Changing an antibody Fv against the KH-like domain of GTPase Der

The target is the KH-like domain of GTPase Der from Paraburkholderia phytofirmans.

Target sequence: AKLPTPKLTRALIDAVEFQQPRRRGPVRPKLRYAHQGGQNPPIIVIHGNALDAITETYKRYLENRFRETFKLTGTPLRIEFRSST

Starting Fv, numbered sequentially along each chain: VH: QVQLVQSGAEVKKPGASVKVSCKASGYTFTKYFMHWVRQAPGQGLEWVGWIHPSLGLTFYAQKFRGRVTMTRDTSISTAYMELSRLRSDDTAVYYCARDLSTSVDSSWSFDPWGRGTLVTVSS VL: QAVLTQPPSVSGAPGQRVTISCTGSSSVDLGNNGVHWYQQLPGTAPKLLIYEDNKRPSGVPDRFSGSKSGTSASLAITGLQAEDEADYYCQSFDDILRTDVFGGGTQLTVL

Folding the sequences together gives this model.
Amino acid sequence: AKLPTPKLTRALIDAVEFQQPRRRGPVRPKLRYAHQGGQNPPIIVIHGNALDAITETYKRYLENRFRETFKLTGTPLRIEFRSST
Amino acid sequence: QVQLVQSGAEVKKPGASVKVSCKASGYTFTKYFMHWVRQAPGQGLEWVGWIHPSLGLTFYAQKFRGRVTMTRDTSISTAYMELSRLRSDDTAVYYCARDLSTSVDSSWSFDPWGRGTLVTVSS
Amino acid sequence: QAVLTQPPSVSGAPGQRVTISCTGSSSVDLGNNGVHWYQQLPGTAPKLLIYEDNKRPSGVPDRFSGSKSGTSASLAITGLQAEDEADYYCQSFDDILRTDVFGGGTQLTVL
Repeated sequence: AKLPTPKLTRALIDAVEFQQPRRRGPVRPKLRYAHQGGQNPPIIVIHGNALDAITETYKRYLENRFRETFKLTGTPLRIEFRSST
Repeated sequence: QVQLVQSGAEVKKPGASVKVSCKASGYTFTKYFMHWVRQAPGQGLEWVGWIHPSLGLTFYAQKFRGRVTMTRDTSISTAYMELSRLRSDDTAVYYCARDLSTSVDSSWSFDPWGRGTLVTVSS
Repeated sequence: QAVLTQPPSVSGAPGQRVTISCTGSSSVDLGNNGVHWYQQLPGTAPKLLIYEDNKRPSGVPDRFSGSKSGTSASLAITGLQAEDEADYYCQSFDDILRTDVFGGGTQLTVL
């Protein structure tokens, strides 16, 4: 399925507003926007800052939110983070 | 109803900075992306970037990265766009525009728009 | 440059139908990204007419309609009226630049 960047970004921001990632020291991860990086399986690329501080637990939370939102239940889904700082 | 009220026209010299404000009313300010779009005289529309007011997250078109800063004050439902190192080709009307939707149906389409703020850059 | 191509102008007589095209590119894939349309009356801010290819916001009359096929989108205005004289812009998303982009605009003249 094709996942447009505006819709992915809205879903990301909704997920972060509902449950924010934990602060890891003085730097907070910022998840700024998301786009599709591949199809079969769907790959969601999330850009932001300090994303190496995102826990595996939070990554699974995001995967579940995207899977629910875009009706991808039963579909393998990958999240890749790209951090600019 | 839903309104976006922008600050007044500005005249600036090259090299200066300008900060345009956009006060929102009639809706939950923190639930909608706010976009900024500019229009040079007699020209078309050019997207500048967005801010999400609740989280303060921003994304800027590459052309403006390094010169634009978008901020907000949620206590007064106001978004701001600051453009630095102004050049004569930055002369334009600068609009704030609310994202249409708070849901995954969001497409970064814009309703409503502010009336615009003319920024004139001349020596 | 504009990565969404619109004709610079179109014209029609009152009561007629006009269409305004919007053509994407390799970076602006209209098959994947929604197309939105705005009307800008002289001296005013743009106003949303159509979003997500063919949806009308509340208050926009049904004589404004949008369609999309392949890499091309179209705004149709039927029952043309004098107050429709305006500039019209399409908008979509550029997947390479990862930004919103507008077409160059179309000036509609009502004869």

All structures and binding outcomes here are computed predictions, not measurements.

1. Checked in silico, VH K31S and V104P with VL R98H look like a large downgrade from the start. Originally, the VH Lys31 backbone hydrogen-bonds to target Arg10, VH Val104 rests on target Ala11 and Thr69, and VL Arg98 hydrogen-bonds to target Tyr33, His35 and His47. The mutant has no reliable placement, so its contacts cannot explain the drop.

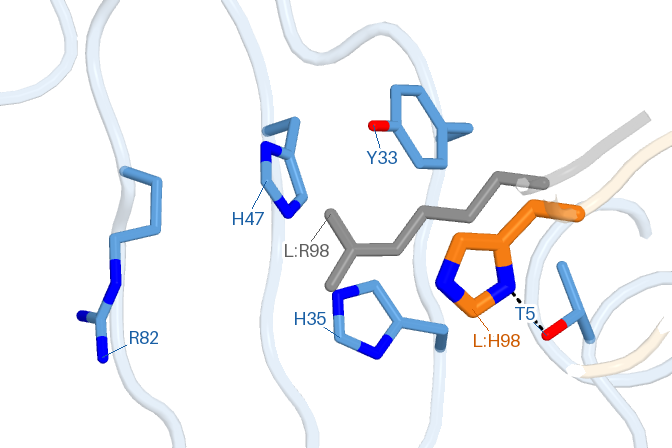
VL R98H near target Tyr33, His35 and His47, with the old side chain gray, the new one orange and target residues blue. In every panel, a dashed line is a polar contact in that particular model; the text counts only contacts that most of the models share.

2. The mutant with VH F33Y and H52V plus VL F93N is predicted to associate far less readily than the start. The original rings cover a target helix: VH Phe33 on its Arg10 and Ile13, VH His52 on its Ile13 and Glu17, and VL Phe93 on its Thr5 and Pro6. No convincing complex forms, perhaps because too much of that cover goes.

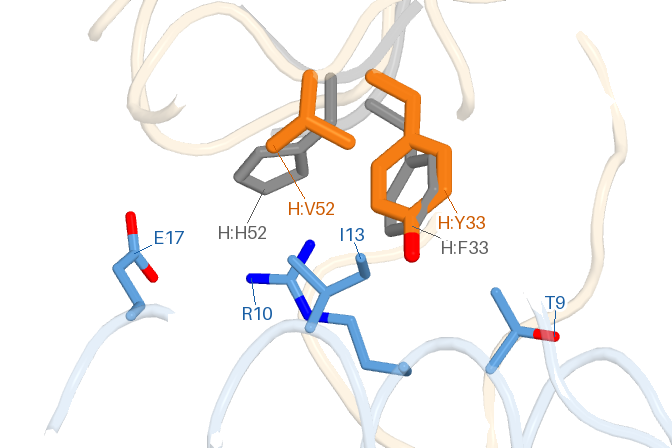
VH F33Y and H52V beside target Arg10, Ile13 and Glu17.

3. The modeled complex suggests that VH L57Y and V104P loosen binding versus the start. In CDR-H2, Leu57 meets only target Lys30, while tyrosine adds target Ile13, Leu31 and Arg32 and bonds to the Leu31 backbone. In CDR-H3, Pro104 trades target Ala11 and Thr69 for Lys7. VH Phe33 and Trp50 also lose packing on the helix, which may outweigh the gains.

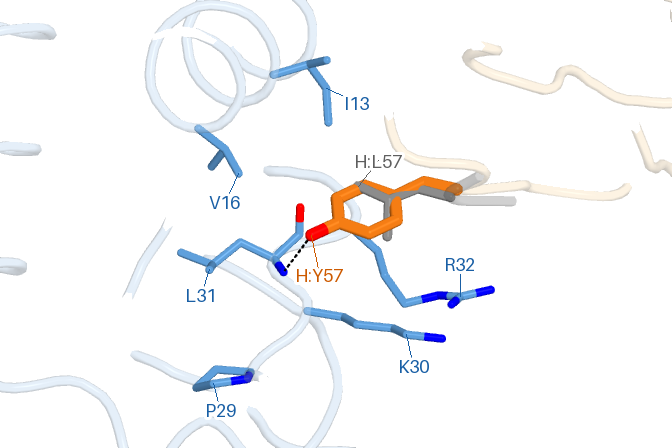
VH L57Y with target Ile13, Lys30, Leu31 and Arg32.

4. In silico, VH V104L and S106Y with VL N32K look like a wash. VH Tyr106 extends beyond serine's contact with target Arg10 and hydrogen-bonds to target Asp14, while VL Lys32 adds target Pro4. However, VH Leu104 loses valine's hold on the helix, so gains and losses may cancel.

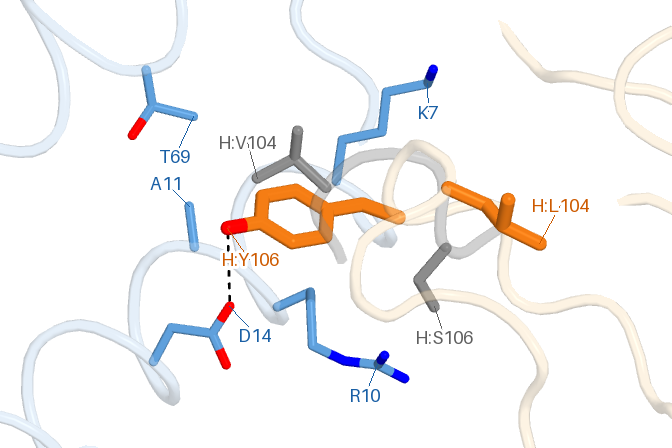
VH S106Y and V104L near target Arg10, Ala11, Asp14 and Thr69.

5. With VH W50Q, S54R and L55Y, the Fv is expected to associate far less readily than the start. In the original CDR-H2, Trp50 touches target Thr9, Ser54 hydrogen-bonds to target Glu17, and Leu55 lies against target Val16 and Glu17. The mutant's placement is uncertain, though losing a broad ring while enlarging nearby residues could spoil the fit.

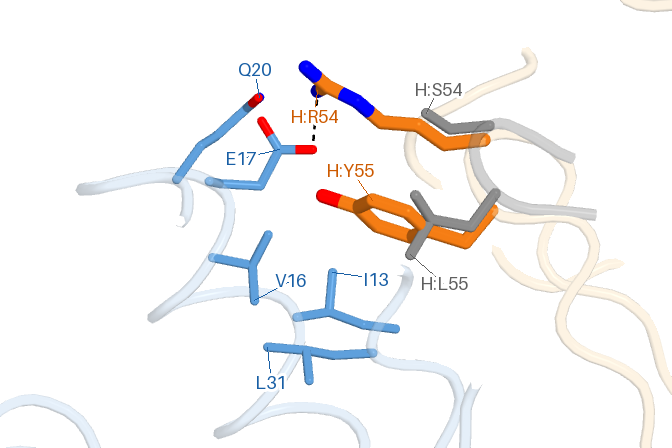
VH L55Y and S54R near target Val16 and Glu17, with the old binder laid onto the new pose.

6. Modeling suggests that VL D29Q and N32F leave binding about unchanged. In CDR-L1, Asp29 only grazes target Lys2, and glutamine finds no lasting partner. VL Phe32 extends asparagine's contact with target Lys2 to Leu3 and Pro4, but the wider coverage brings no evident net benefit.

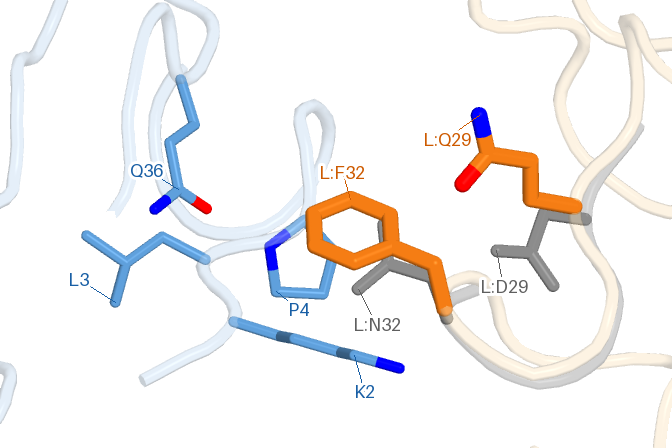
VL N32F and D29Q by target Lys2, Leu3 and Pro4.

7. Checked computationally, VH S106D, S107G and W108D with VL F93V look like a major downgrade. VH Trp108 normally sits on target Pro6 and Thr9, and VL Phe93 on target Thr5 and Pro6. No dependable pose emerges. Aromatic faces pack well against proline, so their removal is a plausible cause, although the serine changes could contribute.

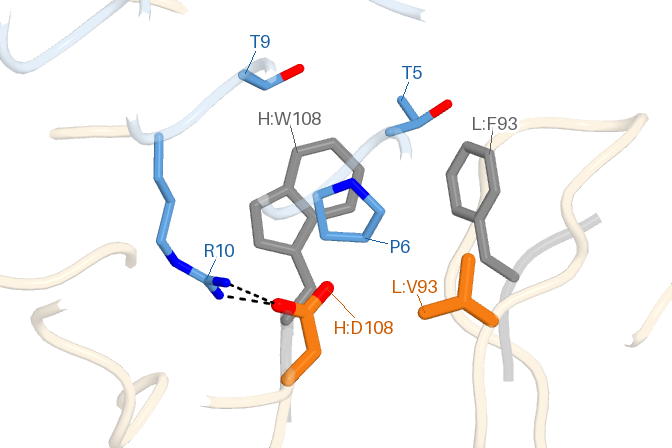
VH W108D and VL F93V around target Thr5, Pro6 and Thr9.

8. The mutant carrying VH W108M with VL N32W and R98Q is predicted to associate much less readily than the start. It removes the ring over target Pro6 and the arginine bonding to the target's strands, and adds bulk where VL Asn32 meets target Lys2. Without a trustworthy pose or single changes, these effects cannot be separated.

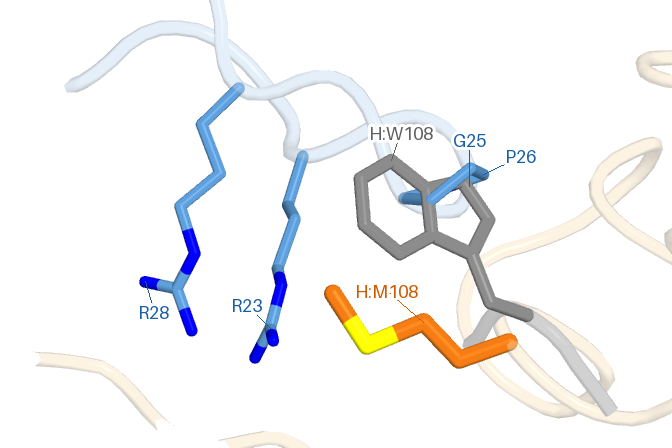
VH W108M with target Arg23, Pro26 and Arg28, the old binder superimposed on the new pose.

9. The modeled complex suggests that VH L57Y with VL R98H tightens binding, making this the best design so far. VH Tyr57 again goes beyond leucine's reach, bridging target Ile13 on the helix and Lys30 through Arg32 on a strand. VL His98 gives up arginine's hydrogen bonds but stays against target Tyr33 and His35. The tyrosine's broad surface may help, yet both changes also appear in losing mutants, so context seems to matter.

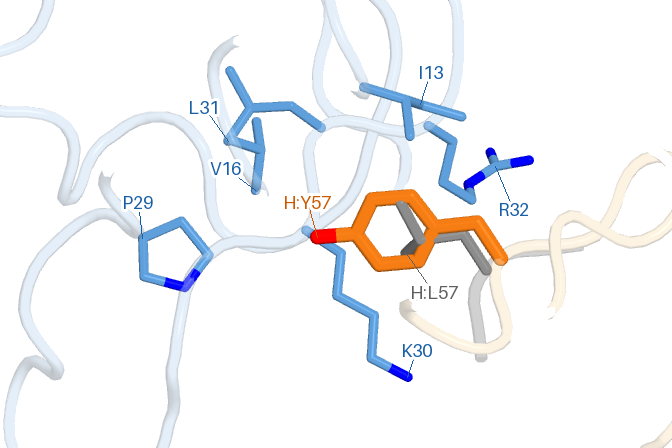
VH L57Y among target Ile13, Val16 and Pro29 through Arg32.

10. Run in silico on this new background, VH V104P and D105K look like a draw. Both old residues only brush target Lys7. VH Pro104 settles on target Arg10, Ala11 and Thr69, and the VH Lys105 backbone bonds to target Lys7. The added positive charge sits near target Lys71, possibly offsetting those gains. Neither change is kept.

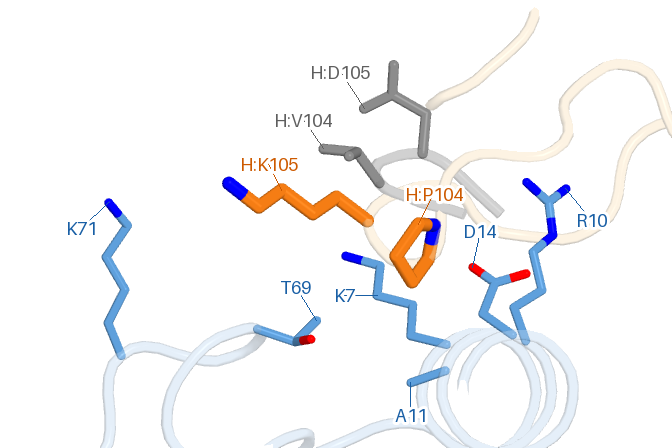
VH V104P and D105K with target Lys7, Arg10, Thr69 and Lys71.

11. The VH F33Q and W108E mutant is predicted to associate far less readily than the best design so far. Between them, the old rings cover target Pro6, Thr9, Arg10 and Ile13. The Fv no longer docks convincingly, which fits a need for broad packing surfaces that flexible polar side chains cannot supply.

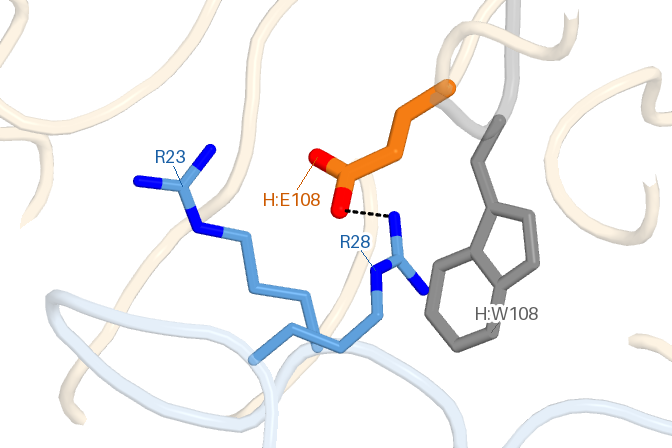
VH W108E with target Arg23 and Arg28, the old binder overlaid on the new pose.

12. Modeling indicates that VH D99T, V104P and S107G make little difference to binding, so they are set aside. VH Thr99 loses aspartate's salt bridge to target Arg10, while VH Pro104 gains packing against target Lys7 and Arg10, perhaps in compensation. VH Gly107, like serine, only skims target Pro6.

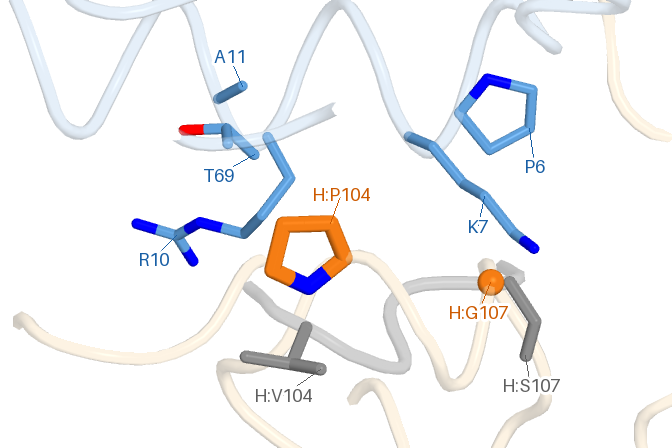
VH V104P and S107G near target Pro6, Lys7 and Arg10.

13. Checked in silico, VH H52Y and V104P with VL N32L look like an upgrade, and all are carried forward. Where VH His52 touches only target Ile13, tyrosine also packs against and hydrogen-bonds to target Arg10 and Glu17. A ring with a hydroxyl seems suited to this partly greasy, partly charged face. VH Pro104 lies on target Arg10, Ala11 and Thr69, and VL Leu32 trades a hydrogen bond to target Lys2 for added packing against target Pro4. No single change can claim the gain.

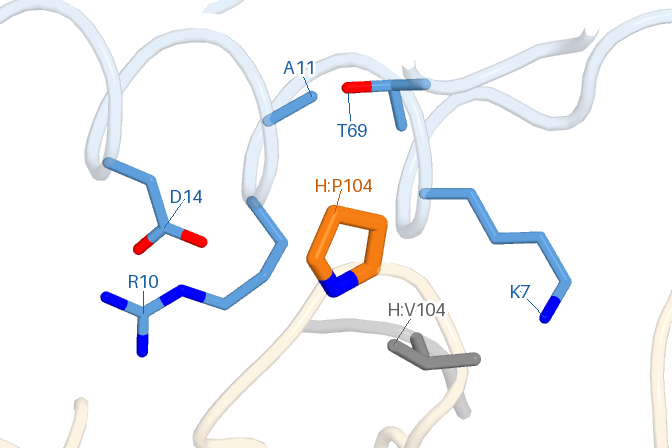
VH V104P beside target Lys7, Arg10, Ala11 and Thr69.

14. With the reversions VH P104V, VL L32N and VL H98R, the Fv is expected to associate less readily than the best design so far. VH Val104 keeps proline's contacts, but VL Asn32 loses target Pro4, and VL Arg98 holds target His35 without histidine's contacts to target Thr5 and Tyr33. The replaced residues appear useful as a group, and they stay.

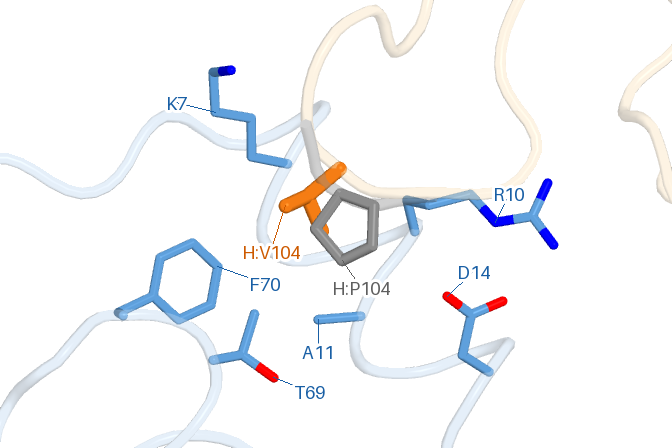
VH P104V with target Lys7, Arg10, Ala11 and Thr69.

15. The modeled complex suggests that VH G56D, T102G and S106E with VL G31E loosen binding versus the best design so far. These positions are peripheral: VH Asp56 just reaches target Lys30, VH Gly102 grazes target Arg10 much as threonine does, and neither glutamate finds a stable partner. VH Thr58 loses its backbone bond to target Arg32, but the contacts offer no clear cause.

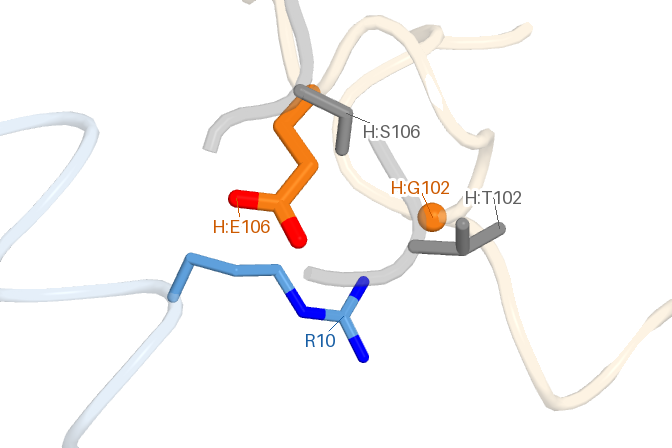
VH T102G and S106E near target Arg10.

16. In silico, VH G56D, S106E and S107G with VL K55E look like an upgrade and are kept. None of the old residues holds the target steadily. Now VH Asp56 brushes target Lys30, VH Glu106 and Gly107 brush target Lys7, and VL Glu55 has no regular partner. Elsewhere, VL Asp95 gains hydrogen bonds to target Thr5. Acidic groups may complement the target's lysines, but mutant 15 shares G56D and S106E, so added negative charge is not a sufficient explanation.

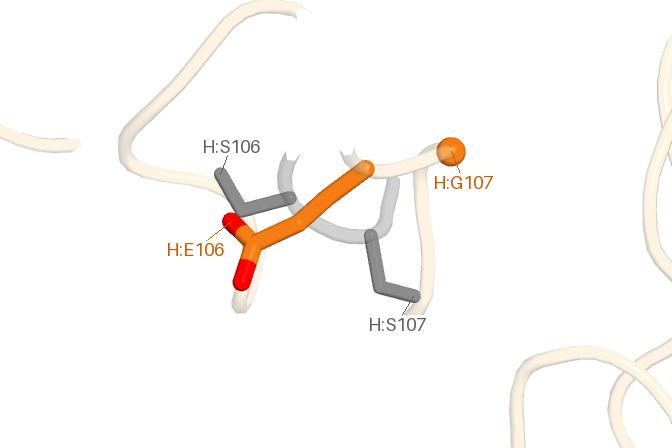
VH S107G and S106E, with no target residue close enough to draw.

Mutant 16 is the best overall and is predicted to bind far better than the start. It carries VH H52Y, G56D, L57Y, V104P, S106E and S107G, plus VL N32L, K55E and R98H.

Final sequence: VH: QVQLVQSGAEVKKPGASVKVSCKASGYTFTKYFMHWVRQAPGQGLEWVGWIYPSLDYTFYAQKFRGRVTMTRDTSISTAYMELSRLRSDDTAVYYCARDLSTSPDEGWSFDPWGRGTLVTVSS VL: QAVLTQPPSVSGAPGQRVTISCTGSSSVDLGLNGVHWYQQLPGTAPKLLIYEDNERPSGVPDRFSGSKSGTSASLAITGLQAEDEADYYCQSFDDILHTDVFGGGTQLTVL

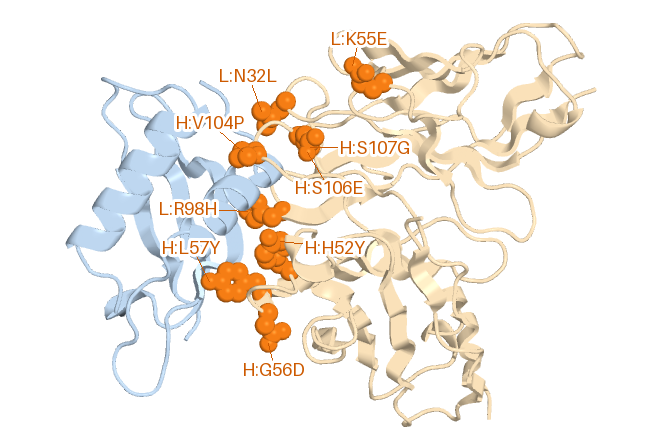
The whole final complex, with the target pale blue, the binder pale orange and side chains that differ from the start as orange spheres.

For this target, the predictions favor aromatic cover along its helix from Thr5 to Glu17. VL Phe93 and VH Trp108 sit on target Pro6, VH Phe33 meets target Ile13, and VH Tyr52 combines packing with hydrogen bonds to target Arg10 and Glu17, supported by small, polar VH Ser54 and hydrophobic VH Leu55. The target's strand from Lys30 to His35 also takes rings: VH Tyr57, VH Phe59 and VL His98.

Around that core, the predictions favor nonpolar VH Pro104 and VL Leu32, flexible VH Gly107 and some acidic residues at the rim, though only in particular combinations. They argue against assuming that extra contacts or charge will help, and most strongly against removing the rings at VH 33, 50 and 108 or VL 93. Every mutant lacking one loses a reliable pose, although each carries other changes too.